# Mutating a minibinder against a Knr4/Smi1-like protein

The target was a Knr4/Smi1-like domain-containing protein from Capnocytophaga: MNTHFLKEIENKLNITFPESYKKLMSEFESFCVLEYREKEIDIRNINRLSSSIDTKSGLQEWQYLQQWTQDNTHKQPKPELVKRNDSSETLPRERVANGFLFADGSDGVRLYFDIQDNMSVWEYWLDEGSVGKIANSFDELLSKSEIVEQE

The starting design was a 94-residue minibinder: SREEEFRRHLEEMREKFERAERLYERLKGLGDERLERLYKQLVTILVLFERMFERYVFGGDPRHAGDYERDLTNYFERFIDAFEKFLERAEELA

The site combined acidic target residues (Glu40, Asp42, Asp107, Asp127), basic ones (Arg48, Arg110) and hydrophobic surfaces (Phe31, Val33, Leu126). The binder faced it with helices 2 and 3 and their connecting loop.

Every structure and effect described here was computed, and none was confirmed by experiment. Each candidate carried mutations in the binder and was compared with the parent sequence, the best design up to that point.

## 1. Asn74Tyr

Asn74Tyr, in helix 3, was predicted to be strongly beneficial. Asparagine had only grazed target Arg48, whereas tyrosine packed against it, plausibly because an aromatic ring offers arginine a broad, flat surface. Binder Tyr75 also gained packing against target Asp42, although binder Arg78 lost its salt bridge to that residue. This candidate became the parent sequence.

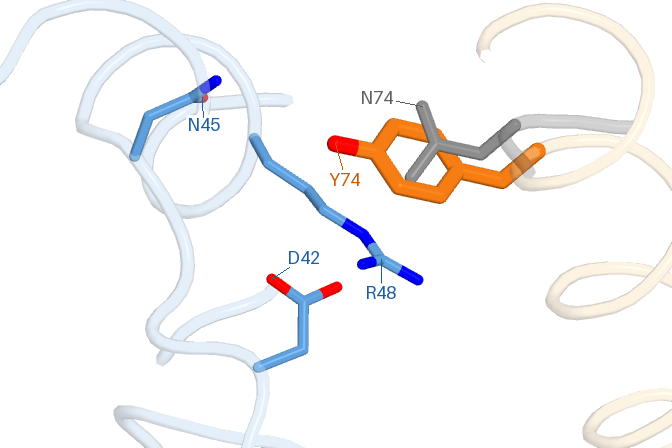
Asn74Tyr, with the old side chain gray, the new one orange, and target Asp42, Asn45 and Arg48 blue. Each close-up shows one of several predicted models, with close polar atoms joined by dashes; only those that persist from model to model count as bonds in the text.

## 2. Tyr74Trp

The prediction for Tyr74Trp was strongly deleterious. Tryptophan still lay against target Arg48, but binder Arg78 lost its packing with target Phe31. The larger ring may have disturbed its neighbours, which suggests that aromatic character alone was insufficient. Tyrosine stayed.

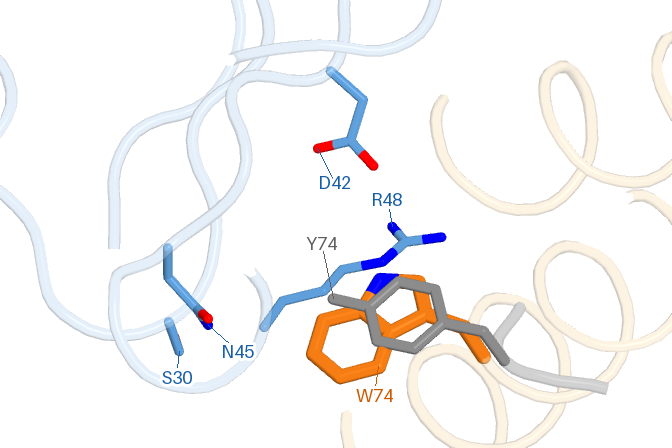
Tyr74Trp beside target Ser30, Asp42, Asn45 and Arg48.

## 3. Asp67Ser

Asp67Ser, in helix 3, was predicted to be highly deleterious and was discarded. Serine kept the packing with target Tyr64 but exchanged the hydrogen bond to it for one to target Arg110. Binder Met52 also lost contact with target Gly108. Aspartate's longer reach and negative charge probably suited the target's tyrosine hydroxyl and nearby arginine better.

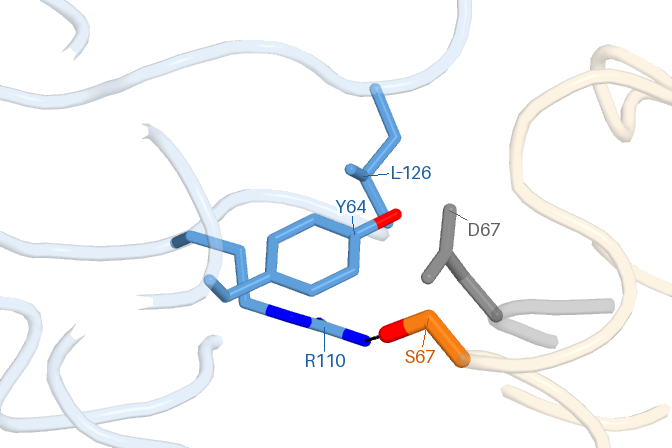
Asp67Ser with target Tyr64, Arg110 and Leu126.

## 4. Asp67Pro + Tyr74Ser + Tyr75Trp + Arg78Tyr

Together, Asp67Pro + Tyr74Ser + Tyr75Trp + Arg78Tyr were predicted to be strongly deleterious, and none was kept. The original helix 3 residues had contacted target Tyr64, Arg48, Asp42, Ser30 and Phe31. The candidate could not be placed reliably on the target, so its contacts were unknown. Proline can disrupt a helix, but no single mutation could be blamed.

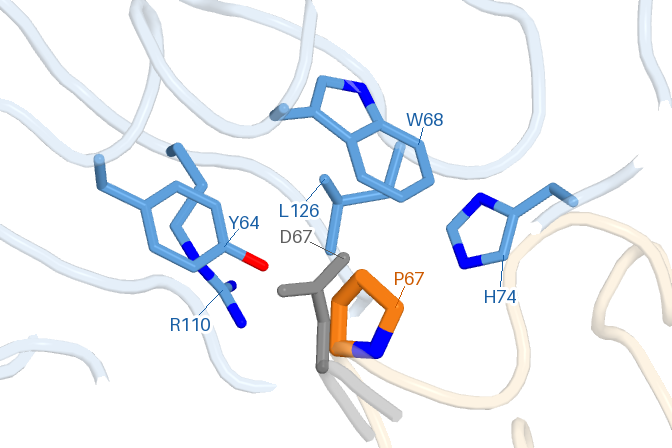
Asp67Pro with target Tyr64, Trp68, His74, Arg110 and Leu126.

## 5. Tyr74Arg

A large deleterious effect was predicted for Tyr74Arg. The ring that had rested against target Arg48 gave way to a positive charge beside it, and binder Tyr75 lost its packing with target Asp42. Repulsion probably compounded the loss of packing. The parent sequence was retained.

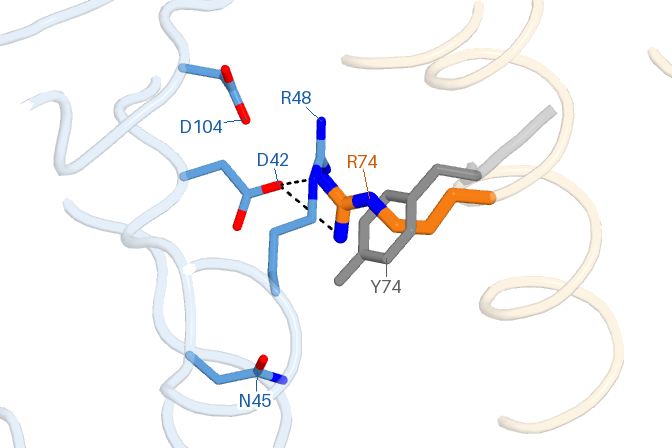
Tyr74Arg near target Asp42, Asn45, Arg48 and Asp104.

## 6. Arg51Ile

Arg51Ile, in helix 2, was predicted to be strongly deleterious and was dropped. Arginine had formed a salt bridge with target Glu40 and a hydrogen bond with target Ser106. Isoleucine preserved only the packing against that serine, suggesting that a short hydrocarbon side chain was poorly matched to this polar patch.

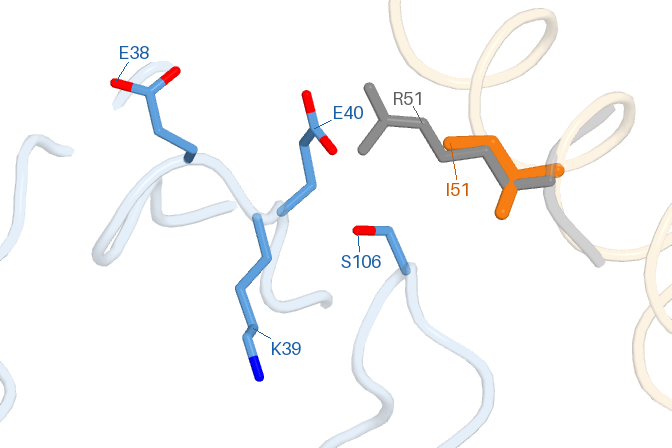
Arg51Ile with target Glu38, Lys39, Glu40 and Ser106.

## 7. Tyr74Asp

For Tyr74Asp, the predicted effect was highly deleterious. Despite its complementary charge, aspartate scarcely reached target Arg48, against which tyrosine had packed. Binder Arg78 recovered its salt bridge to target Asp42, while binder Tyr75 lost its packing there. Fit seemed to matter more than charge at position 74, and tyrosine remained.

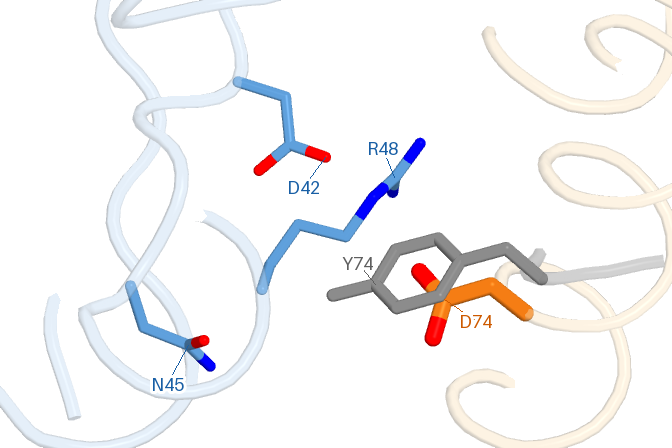
Tyr74Asp beside target Asp42, Asn45 and Arg48.

## 8. Asp61Ser

The loop mutation Asp61Ser was predicted to be beneficial. Aspartate had made only glancing contact with target Leu126 and Asp127, whereas serine settled against Asp127. A small, neutral residue could presumably approach that carboxylate without repulsion. Binder Arg51 lost its hydrogen bond to target Ser106, yet the candidate became the parent sequence.

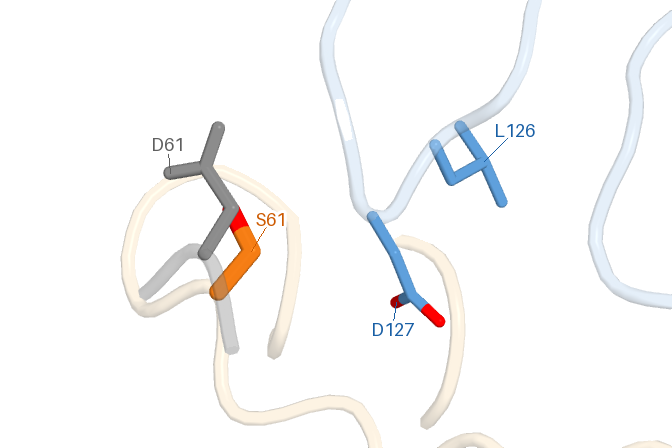
Asp61Ser with target Leu126 and Asp127.

## 9. Tyr75Trp

Tyr75Trp, in helix 3, was predicted to be strongly deleterious and was not kept. Tryptophan packed against target Phe31 as well as Asp42, but lacked tyrosine's hydrogen bond to Asp42. The added hydrophobic contact apparently could not replace a hydroxyl positioned to meet the carboxylate.

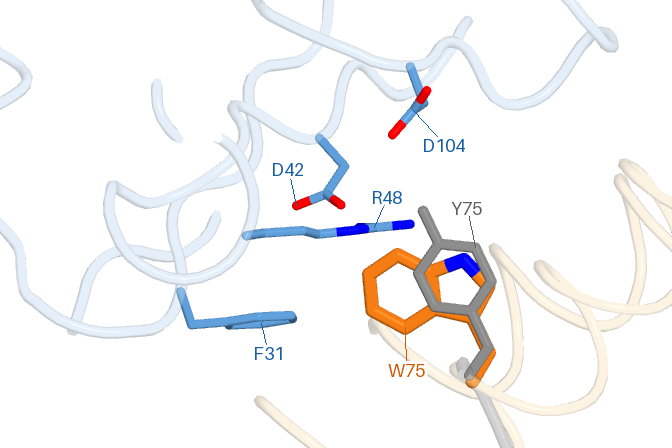
Tyr75Trp among target Phe31, Asp42, Arg48 and Asp104.

## 10. Asp71Glu

Asp71Glu, also in helix 3, had a large deleterious predicted effect. Glutamate retained the salt bridges to target Arg48 and Arg110 and stayed near the like-charged target Asp104. It even added a bridge to target Arg44 and packing against Arg110. These contacts did not explain the outcome, and aspartate was retained.

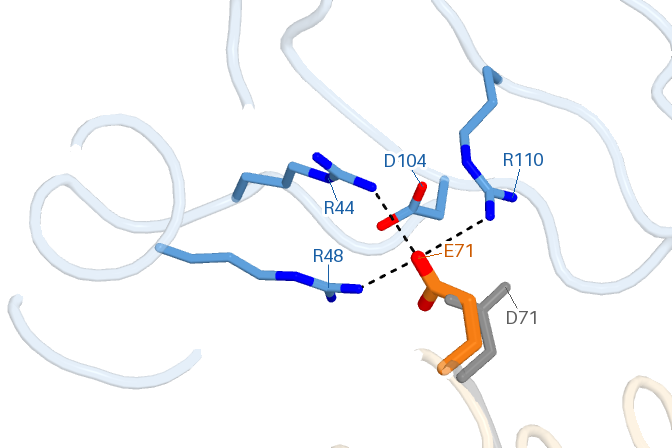
Asp71Glu with target Arg44, Arg48, Asp104 and Arg110.

## 11. Ser61Phe

Ser61Phe was predicted to be deleterious. Serine had sat against target Asp127, while phenylalanine hardly touched it. A bulky, nonpolar ring was probably hard to accommodate beside this charged residue, and the loop kept its serine.

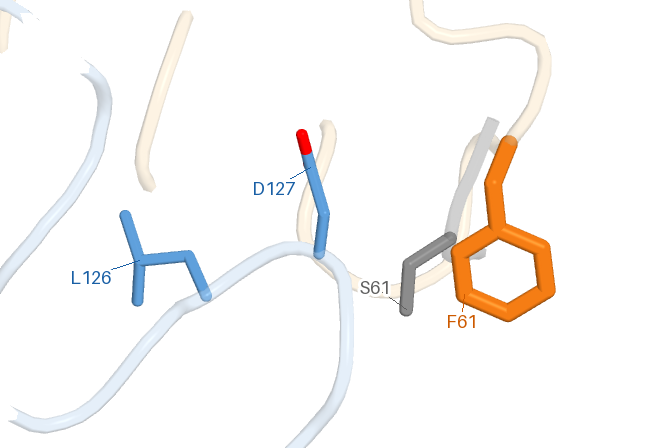
Ser61Phe near target Leu126 and Asp127.

## 12. Arg55Leu

A deleterious effect was predicted for Arg55Leu, in helix 2. Leucine still packed against target Asp107, but lost the hydrogen bond to its backbone and the salt bridge to target Asp127. Binder Arg51 regained its hydrogen bond to target Ser106, apparently too little to offset removing a positive charge from this acidic patch. Arginine stayed.

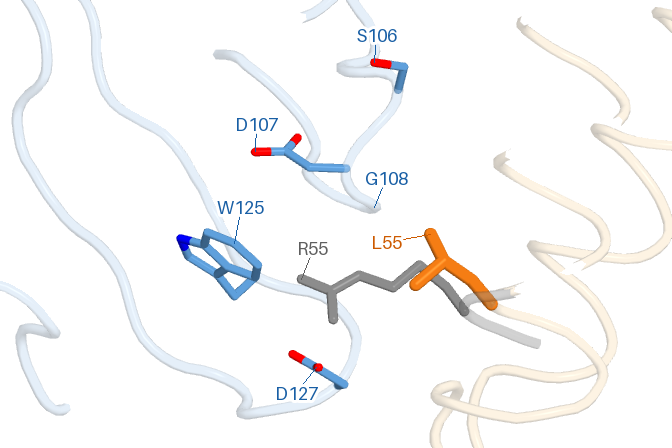
Arg55Leu with target Ser106, Asp107, Gly108, Trp125 and Asp127.

## 13. Arg51Gln

Arg51Gln was predicted to be deleterious and was set aside. Glutamine packed against and hydrogen-bonded to target Ser106, but lost arginine's salt bridge to target Glu40 and hydrogen bond to the target Glu38 backbone. As with isoleucine, the missing length and charge offered a likely explanation.

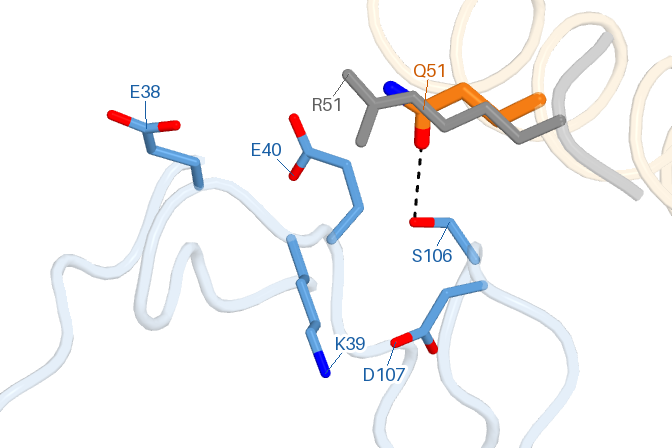
Arg51Gln with target Glu38, Lys39, Glu40, Ser106 and Asp107.

## 14. Thr44Ile + Val47Arg + Leu48Phe + His64Ala

The combination Thr44Ile + Val47Arg + Leu48Phe + His64Ala was predicted to be beneficial and became the parent sequence. In helix 2, binder Ile44 kept threonine's contacts with target Phe31 and Val33, though not Glu149. Binder Arg47 formed a salt bridge with target Glu40, which valine had only brushed, while binder Arg51 lost its own bridge there. Binder Phe48 extended leucine's packing on target Glu40 and Ser106 to Asp42 and Gly105.

In helix 3, binder Ala64 retained only the contact with target Leu126, giving up histidine's hydrogen bonds to target Tyr64 and Tyr124. Elsewhere, binder Arg37 and Lys40 gained contacts with target Glu149 and Val148, respectively. Broader packing along helix 2 may have outweighed the losses, but the individual contributions could not be separated.

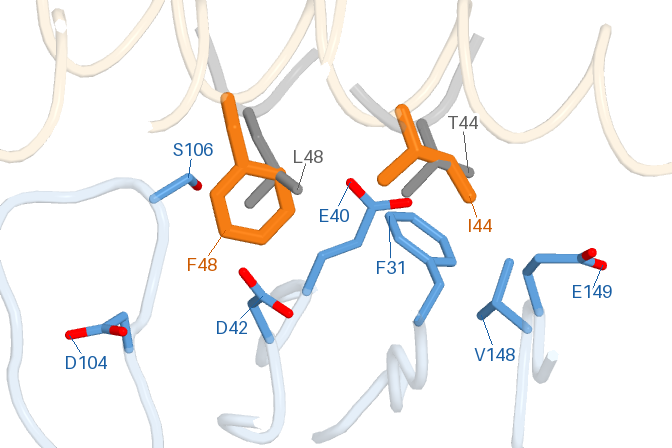
Leu48Phe + Thr44Ile with target Phe31, Glu40, Asp42, Asp104, Ser106, Val148 and Glu149.

## 15. Phe48Asn

Phe48Asn was predicted to be strongly deleterious and was discarded. Asparagine hydrogen-bonded to target Glu40 but gave up the ring's packing across target Glu40, Asp42, Gly105 and Ser106. Binder Ile44 also exchanged its contacts with target Phe31 and Val33 for one with Glu40. A large hydrophobic residue probably helped seat helix 2, although this comparison did not show that phenylalanine surpassed leucine.

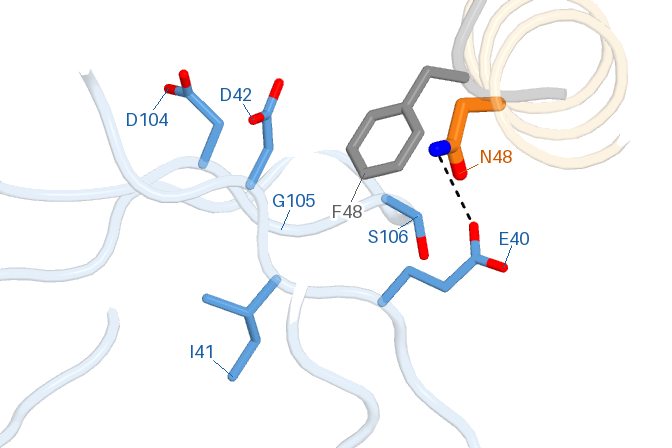
Phe48Asn with target Glu40, Ile41, Asp42, Asp104, Gly105 and Ser106.

## The final design

The best design was candidate 14, which carried Thr44Ile + Val47Arg + Leu48Phe + Asp61Ser + His64Ala + Asn74Tyr. Together these mutations were predicted to be strongly beneficial relative to the start, and the interface was modelled with confidence.

Its sequence was: SREEEFRRHLEEMREKFERAERLYERLKGLGDERLERLYKQLVIILRFFERMFERYVFGGSPRAAGDYERDLTYYFERFIDAFEKFLERAEELA

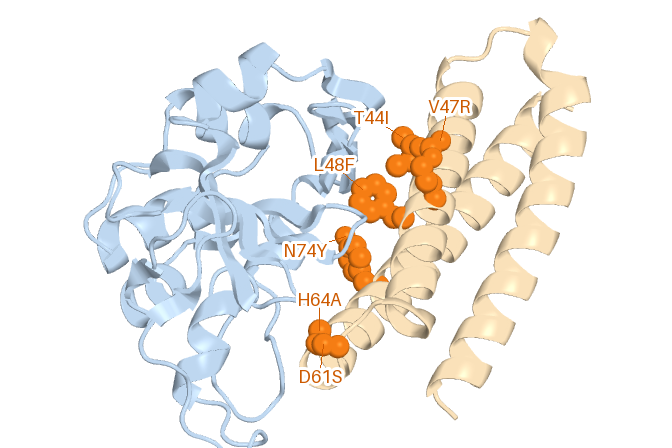
The final complex, with the target pale blue, the binder pale orange, and side chains that differ from the start as orange spheres.

## What this target wants from a binder

On binder helix 3, the predictions favored aspartate at 67 to hydrogen-bond with target Tyr64, and aspartate at 71 to pair with target Arg48 and Arg110. They favored tyrosine at 74 to pack against target Arg48, and at 75 to hydrogen-bond with target Asp42.

On helix 2, they favored a large hydrophobic residue at 48, with arginines at 51 and 55 facing the polar surface around target Ser106, Asp107 and Asp127. Loop position 61 did best with a small, neutral serine. Binder Ile44, Arg47 and Ala64 were supported only as part of a combination.

The predictions argued against tryptophan in place of either tyrosine, a charged residue at 74, serine at 67, asparagine at 48, bulk or negative charge at 61, and neutral replacements at 51 or 55. Even glutamate at 71 was disfavored, so extra contacts alone were no reason to prefer a side chain.